Antibody variants against a bacterial HicB-like antitoxin

The starting design is an antibody Fv, a pair of heavy-chain (HC) and light-chain (LC) variable domains, set against a bacterial protein containing a HicB-like antitoxin domain. All structures and binding effects here come from computation, not measurement.

Target: MKGKYKIIIEWSQEDNAFVVSLPDIEVMQPCTHGESYQEALENAQDVLELLEEVYKQEEKSLPQPTFYG

Starting design: VH: EVQLVQSGAEVKKPGASVKVSCKASGYSFTDYNMHWVRQAPGQGLEWIGYIVIMAGLATYRRKFQGRVTMTADTSTSTVYMELSSLRSEDTAVYYCARSKGRRAPFDYWGQGTLVTVSS VL: DVQVTQSPSSLSASVGDRVTITCRSSQSLLDSNGKNYLSWYLHKPGKAPQLLIYEASNRASGVPDRFSGSGSGTDFTLTISSLQPEDFATYYCQQSVSRQWTFGQGTKVEIK

Backbone model:
Amino acid sequence: MKGKYKIIIEWSQEDNAFVVSLPDIEVMQPCTHGESYQEALENAQDVLELLEEVYKQEEKSLPQPTFYG
Amino acid sequence: EVQLVQSGAEVKKPGASVKVSCKASGYSFTDYNMHWVRQAPGQGLEWIGYIVIMAGLATYRRKFQGRVTMTADTSTSTVYMELSSLRSEDTAVYYCARSKGRRAPFDYWGQGTLVTVSS
Amino acid sequence: DVQVTQSPSSLSASVGDRVTITCRSSQSLLDSNGKNYLSWYLHKPGKAPQLLIYEASNRASGVPDRFSGSGSGTDFTLTISSLQPEDFATYYCQQSVSRQWTFGQGTKVEIK
Repeated sequence: MKGKYKIIIEWSQEDNAFVVSLPDIEVMQPCTHGESYQEALENAQDVLELLEEVYKQEEKSLPQPTFYG
Repeated sequence: EVQLVQSGAEVKKPGASVKVSCKASGYSFTDYNMHWVRQAPGQGLEWIGYIVIMAGLATYRRKFQGRVTMTADTSTSTVYMELSSLRSEDTAVYYCARSKGRRAPFDYWGQGTLVTVSS
Repeated sequence: DVQVTQSPSSLSASVGDRVTITCRSSQSLLDSNGKNYLSWYLHKPGKAPQLLIYEASNRASGVPDRFSGSGSGTDFTLTISSLQPEDFATYYCQQSVSRQWTFGQGTKVEIK
């Protein structure tokens, strides 16, 4: 994964899991989850890789990340 | 009890489209990805594509790109696969199958839906 | 694309026989985490496929002990230690390293 996209990992009491949001990306949010911070981050990276494949298949440009500052 | 129940058999003419449904029950629907796999007569299993339900994001086997669309309705726990521009070689049994994650096996499968494409 | 190829394409065996099916991958299925992403499925006509083995060697829930998987990297084996009448079926290996999942062509096991 080469982009510098924001990844937000939060505990969800309702889901009893860490949920992941990708605010720079137009997908359903939260878009994945994990039982630990590490698993959640790995799954977030998998979603970003899938997004790149989807955009490639649709011949679209990836969204621009937003940066701190 | 995990169940994946698919819609009934379809008979279609070449050039038409078909939309097969797969209704999930017995587990947290958005926690799993859904795959579609088909088996044409006398052939092996062929992966078609999948949807990451939680993200609403799907990708497809390259040979189906442009002819297949996969969607999910979380309110009914149902995944749909629509295949357009049907040809006789699309005659097959179509299965939905879930996986826990990107590298996980397909641990539960639907009963299959026969799609017959003939003139 | 990652291709997986099974051998043999079919075989005939008697109840009680030891049956071995091989799966060879065009690329290594061993991930950096030490896991081999290779699964085995059983498929009978008119039924849904059934998961037997995942990560090369782990039996899925409810799968009898006579089924075992082994191998690493590019070469994998499914073994049925004592063939039972209900085991005649077509068996498929599947790789999940690539986001373009592929199955082997299948091995049909026929009871003599």

Numbering runs sequentially along each chain and follows no antibody scheme. Antibody residues carry HC or LC, and unprefixed residues belong to the target.

The second HC binding loop, CDR-H2, supplies much of the starting interface. HC Tyr50, HC Val52, HC Leu57 and HC Thr59 gather around Leu50 on a target helix. HC Met54 lies along Pro30 to His33, and HC Ala55 forms a backbone hydrogen bond with Met28. HC Arg102 rests against Asp46, while LC Arg99 forms a salt bridge with Glu49.

1. Is HC L57R + HC R103Y + LC R99H a neutral change as far as binding goes? Prediction: No, it is highly detrimental. In the parent, the best design so far, HC Leu57 sits against Val27, Leu50 and Leu51, HC Arg103 grazes Asp46, and LC Arg99 pairs with Glu49. The variant cannot be placed reliably, so its contacts are unknown. Putting a charge into a hydrophobic patch is one plausible cause.

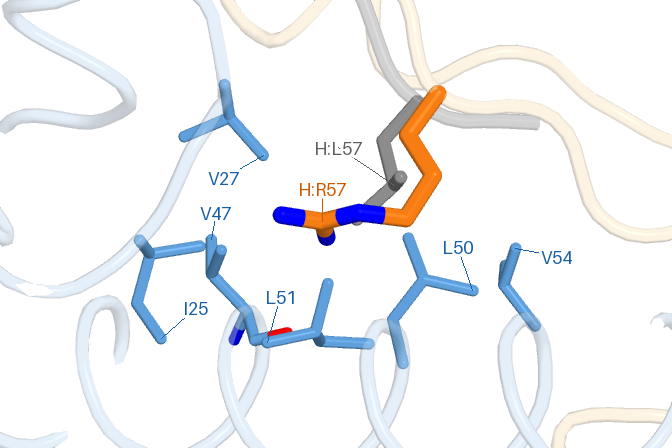
HC L57R laid onto the parent's pose, with the old side chain gray, the new one orange and target residues, including Val27, Leu50 and Leu51, blue. These views use one predicted model apiece and draw its polar contacts as dashes; only those that persist from model to model count as bonds in the text.

2. In which direction does HC R103N push binding? Prediction: Nowhere; it stays about level, and the parent is kept. The arginine only brushes Asp46, and the asparagine finds no lasting partner. Neighboring HC Arg102 gains a salt bridge with Asp46, which may offset any small loss.

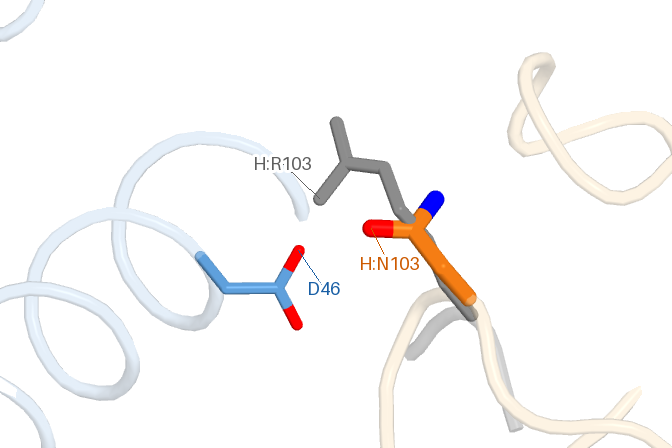
HC R103N beside target Asp46.

3. HC M54Q + HC G101R + LC R99I would impair recognition of the target: true? Prediction: Not true; recognition improves, and this variant becomes the parent. Where methionine only packed, HC Gln54 hydrogen-bonds to His33 and the backbone of Pro30 and Thr32. HC Arg101, replacing a glycine with no stable contact, forms salt bridges with Glu39 and Glu42 and a hydrogen bond to Asn43. LC Ile99 gives up the Glu49 salt bridge and lies against Glu49 and Glu53. The new polar contacts probably help, though this variant cannot divide the credit.

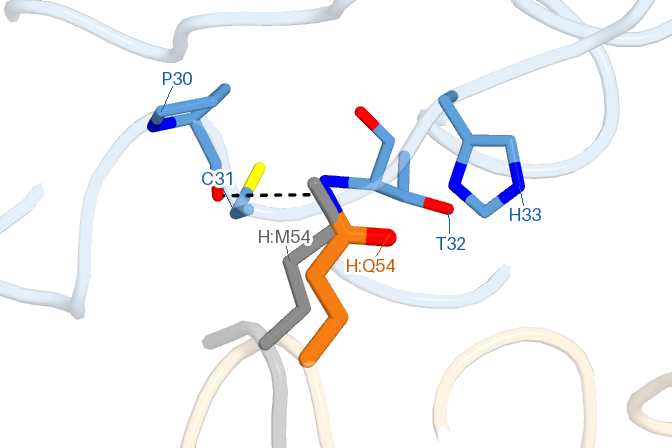
HC M54Q with target Pro30, Cys31, Thr32 and His33.

4. Is binding better after HC T30R + HC Q54L + LC I99R, or not? Prediction: It is not; it is far worse. HC Leu54 still touches Pro30 to Thr32, but its side chain cannot make glutamine's hydrogen bonds. HC Arg30 finds no steady partner where threonine skimmed His33, and LC Arg99 meets Glu49 and Leu50 without regaining its salt bridge. The lost hydrogen bonds are a likely contributor.

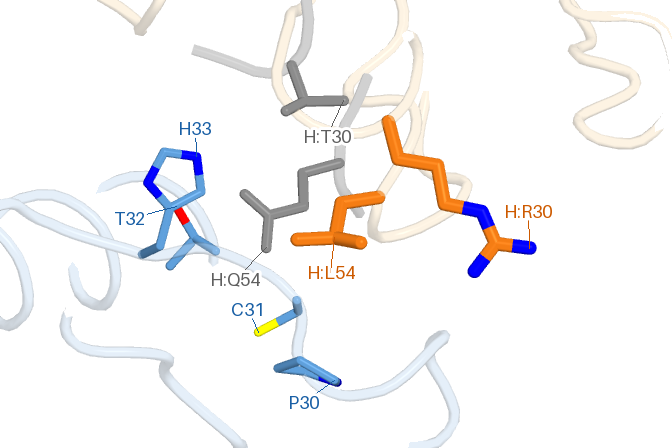
HC Q54L and HC T30R near target Pro30 to His33.

5. Is HC Y50D + HC L57I + HC R103N neutral for binding? Prediction: No, it is very damaging. In the parent, HC Tyr50 and HC Leu57 cover Leu50, and HC Arg103 now has a salt bridge with Glu49, so its earlier tolerance of asparagine may no longer hold. No dependable pose emerges for the variant. An acid beside Leu50, a differently branched side chain in the hydrophobic patch and a lost positive charge could each matter.

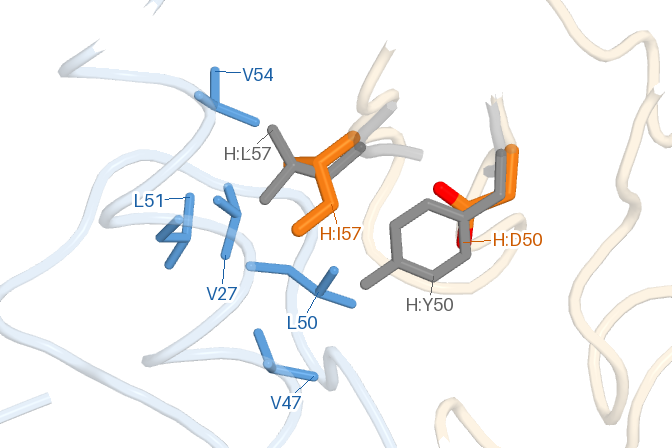
HC L57I and HC Y50D with target Val27, Val47, Leu50, Leu51 and Val54.

6. Which way does HC T59M push binding? Prediction: Downward. Threonine touches Leu50 and Glu53 and hydrogen-bonds to Gln57. Methionine extends the packing to Val54 but forfeits that bond, and the hydrogen bonds from HC Asp31 to His33 and from the HC Arg102 backbone to Asp46 also disappear. A small hydroxyl-bearing residue seems to suit this spot better than extra bulk.

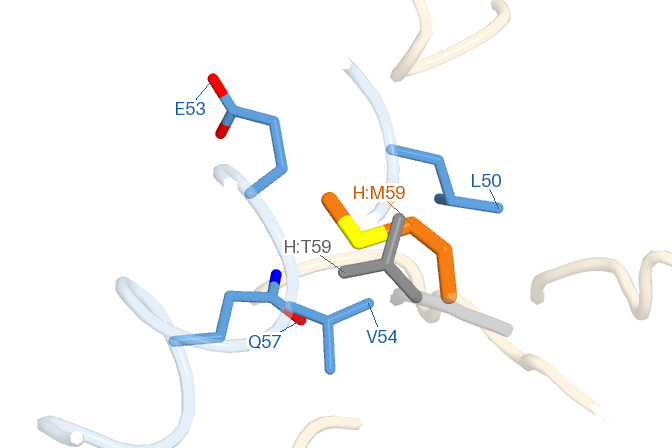
HC T59M among target Leu50, Glu53, Val54 and Gln57.

7. Is it true that HC Q54N would impair recognition? Prediction: True, recognition suffers. Asparagine keeps the amide but is one carbon shorter. It hydrogen-bonds to Thr32, yet loses glutamine's bonds to Pro30 and His33, and the backbone link between HC Ala55 and Met28 goes too. Reach appears to matter as well as the chemical group.

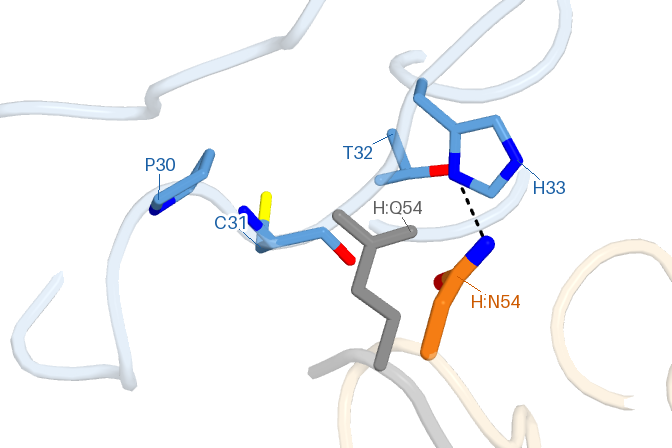
HC Q54N alongside target Pro30 to His33.

8. Does HC T30R + HC Q54I + LC I99R leave binding better, or not? Prediction: Not better; much worse. HC Ile54 touches Cys31 and Thr32 with none of glutamine's hydrogen bonds, and HC Arg30 trades a faint contact with His33 for one with Pro30. LC Arg99 does recover the Glu49 salt bridge and also bonds to the Asp46 backbone, but these gains apparently cannot cover the losses.

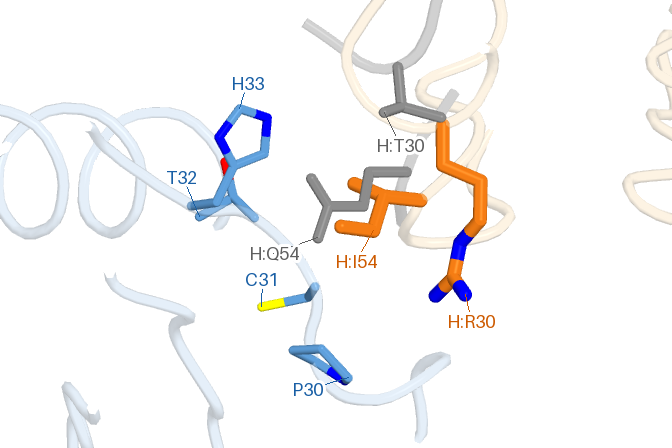
HC Q54I and HC T30R with target Pro30 to His33.

9. As far as binding goes, is HC D31S a neutral mutation? Prediction: No, it is beneficial, and it joins the parent. Both aspartate and serine hydrogen-bond to His33, so the contacts do not explain the gain. One possibility is that shedding a negative charge helps against a target rich in acidic residues.

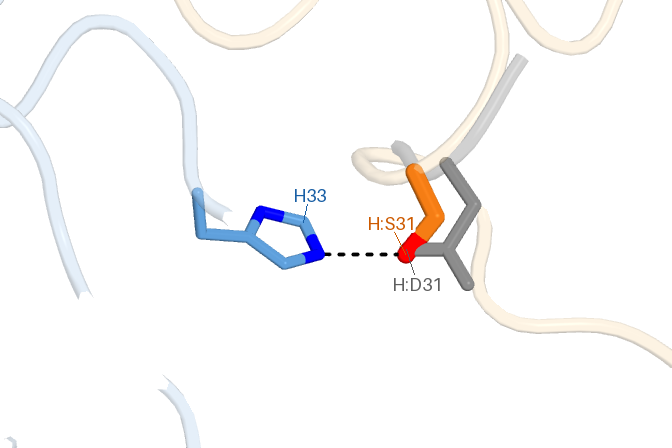
HC D31S next to target His33.

10. In which direction does HC Q54M move binding? Prediction: Downward. Restoring the original methionine gives packing along Pro30 to His33 but removes the hydrogen bonds to that stretch. Because nothing else is mutated, this variant shows that glutamine itself is favored, most likely because its amide satisfies polar groups that methionine merely covers.

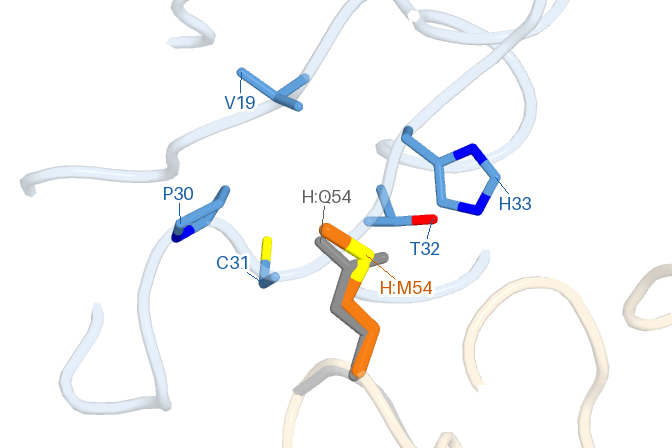
HC Q54M with target Val19 and Pro30 to His33.

11. HC K100N would weaken recognition of the target: true? Prediction: True, recognition is weakened. The lysine makes only glancing contact with Glu39, and asparagine has no steady contact. Nearby, HC Arg101 loses its hydrogen bond to Asn43 and HC Arg102 its backbone bond to Asp46, although HC Arg103 gains a salt bridge with Asp46. The lysine may contribute through its charge or by shaping this loop, CDR-H3.

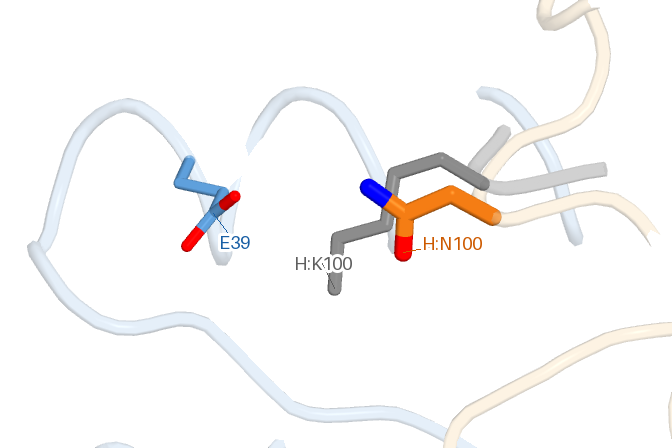
HC K100N near target Glu39.

12. Is binding better after HC G56N, or not? Prediction: Not better; essentially unchanged, so the parent keeps its glycine. Either residue makes only marginal contact with Met28. There seems to be room for a side chain here, but little for asparagine to engage.

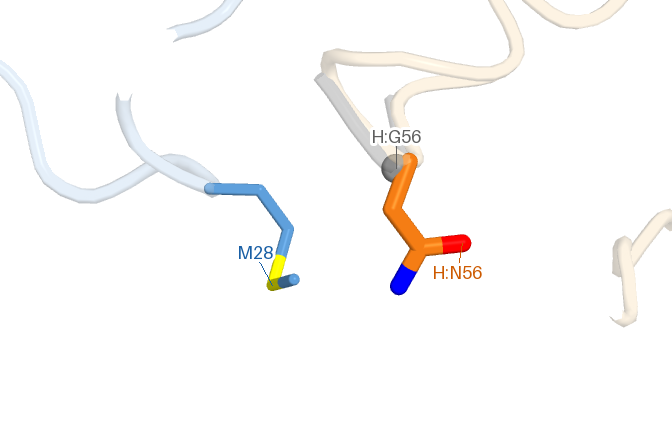
HC G56N beside target Met28.

13. Is HC Y50I a neutral change for binding? Prediction: Yes, roughly neutral, and it is not carried forward. Isoleucine leans on Leu50 as tyrosine does. LC Ile99 gains contact with Leu50, while HC Thr59 loses it and HC Leu57 leaves Val27. Hydrophobic contact seems sufficient here, with or without an aromatic ring.

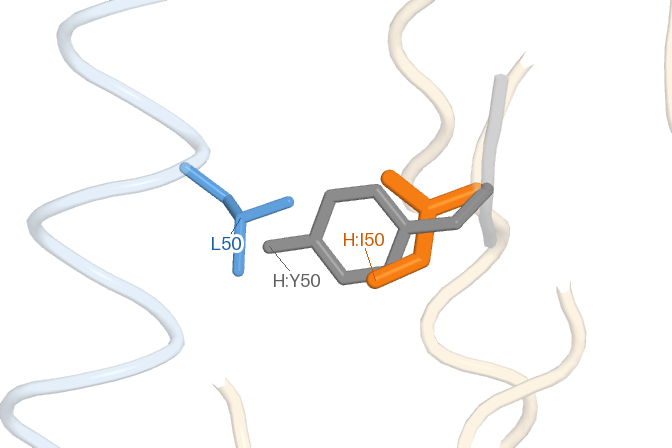
HC Y50I against target Leu50.

14. Which way does HC R102I move binding? Prediction: Upward, and the variant becomes the parent. Isoleucine loses arginine's salt bridge with Glu49 but keeps the backbone hydrogen bond to Asp46 and the packing against both acids. HC Arg101 exchanges its Glu39 salt bridge for one with Asp46 and adds packing and a backbone hydrogen bond at Glu42. The benefit may therefore come from a better-seated neighbor, with HC Arg103 still there to pair with Glu49.

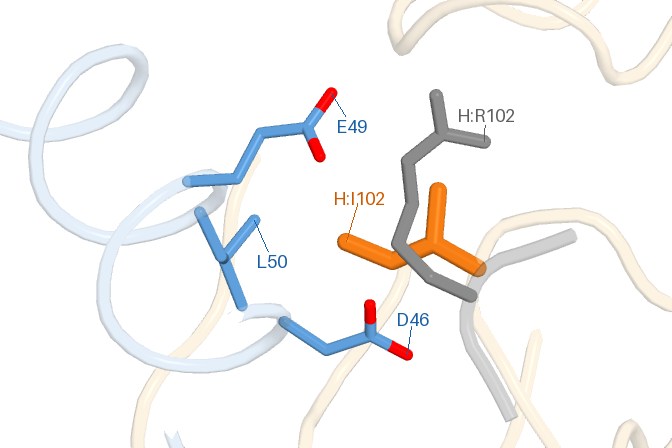
HC R102I with target Asp46, Glu49 and Leu50.

15. Is it true that HC Q54E would impair recognition? Prediction: True, and severely. Glutamate has nearly the shape of glutamine and still hydrogen-bonds to His33, but the bonds to the Pro30 and Thr32 backbone vanish. A carboxylate cannot donate hydrogen bonds to backbone carbonyls, and its charge is probably costly against this acidic target.

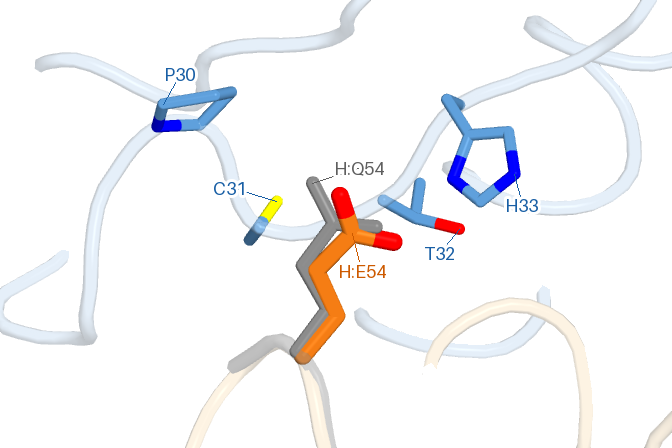
HC Q54E facing target Pro30 to His33.

16. After HC L57Q + HC R101E + HC I102V, is binding better or not? Prediction: It is far worse. The parent has HC Leu57 in the hydrophobic patch, HC Arg101 paired with Glu42 and Asp46, and HC Ile102 against Asp46 and Glu49. The variant's placement is too uncertain to assign contacts. Charge repulsion and a polar group in the patch are reasonable suspects, but no single mutation can be blamed.

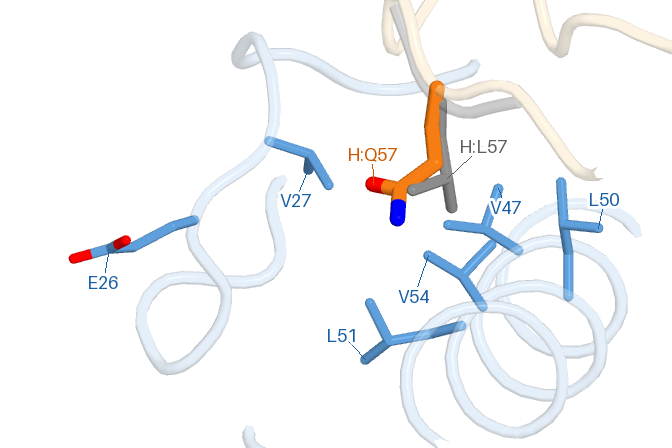
HC L57Q laid onto the parent's pose, near target Val27, Leu50, Leu51 and Val54.

The best design overall is variant 14, which carries HC D31S + HC M54Q + HC G101R + HC R102I + LC R99I. It is predicted to bind far better than the starting design, and its interface is modelled with confidence.

Final design: VH: EVQLVQSGAEVKKPGASVKVSCKASGYSFTSYNMHWVRQAPGQGLEWIGYIVIQAGLATYRRKFQGRVTMTADTSTSTVYMELSSLRSEDTAVYYCARSKRIRAPFDYWGQGTLVTVSS VL: DVQVTQSPSSLSASVGDRVTITCRSSQSLLDSNGKNYLSWYLHKPGKAPQLLIYEASNRASGVPDRFSGSGSGTDFTLTISSLQPEDFATYYCQQSVSIQWTFGQGTKVEIK

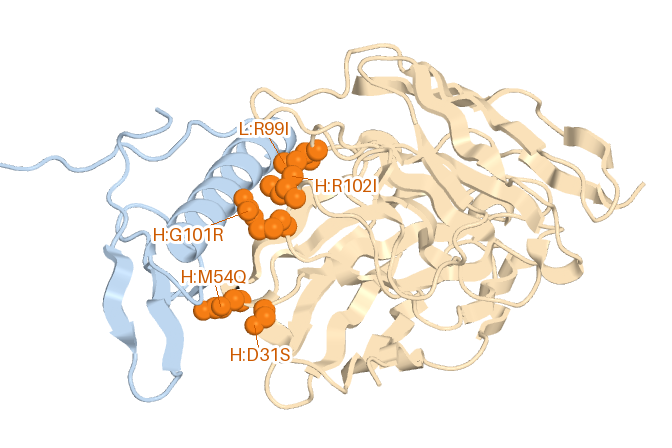
The final complex, with the target pale blue, the antibody pale orange and side chains that differ from the start as orange spheres.

What does this target want from a binder? Along Pro30 to His33, the predictions favor glutamine at HC 54, a neutral amide long enough to hydrogen-bond to both the backbone and His33. Serine is preferred to aspartate at HC 31, and HC Ala55 adds backbone bonds to Met28 and Cys31.

Around Leu50, the favored design offers hydrophobic side chains: HC Val52, HC Leu57 and tyrosine at HC 50, where isoleucine does about as well. At the edge of this patch, HC Thr59 provides a small hydrogen-bonding partner for Gln57.

Along the acidic helix, the predictions favor a positively charged CDR-H3, with HC Lys100 retained, HC Arg101 facing Glu42 and Asp46, and HC Arg103 facing Glu49. Placement seems to count for more than total charge, since isoleucine outperforms arginine at HC 102. HC Arg101 and LC Ile99 both contact the target, though neither is tested alone.

The predictions argue against methionine, asparagine and especially glutamate at HC 54, methionine at HC 59 and asparagine at HC 100. With less certainty, because the evidence comes from combined mutations, they also discourage leucine or isoleucine at HC 54, replacing HC Leu57, and acids at HC 50 or HC 101.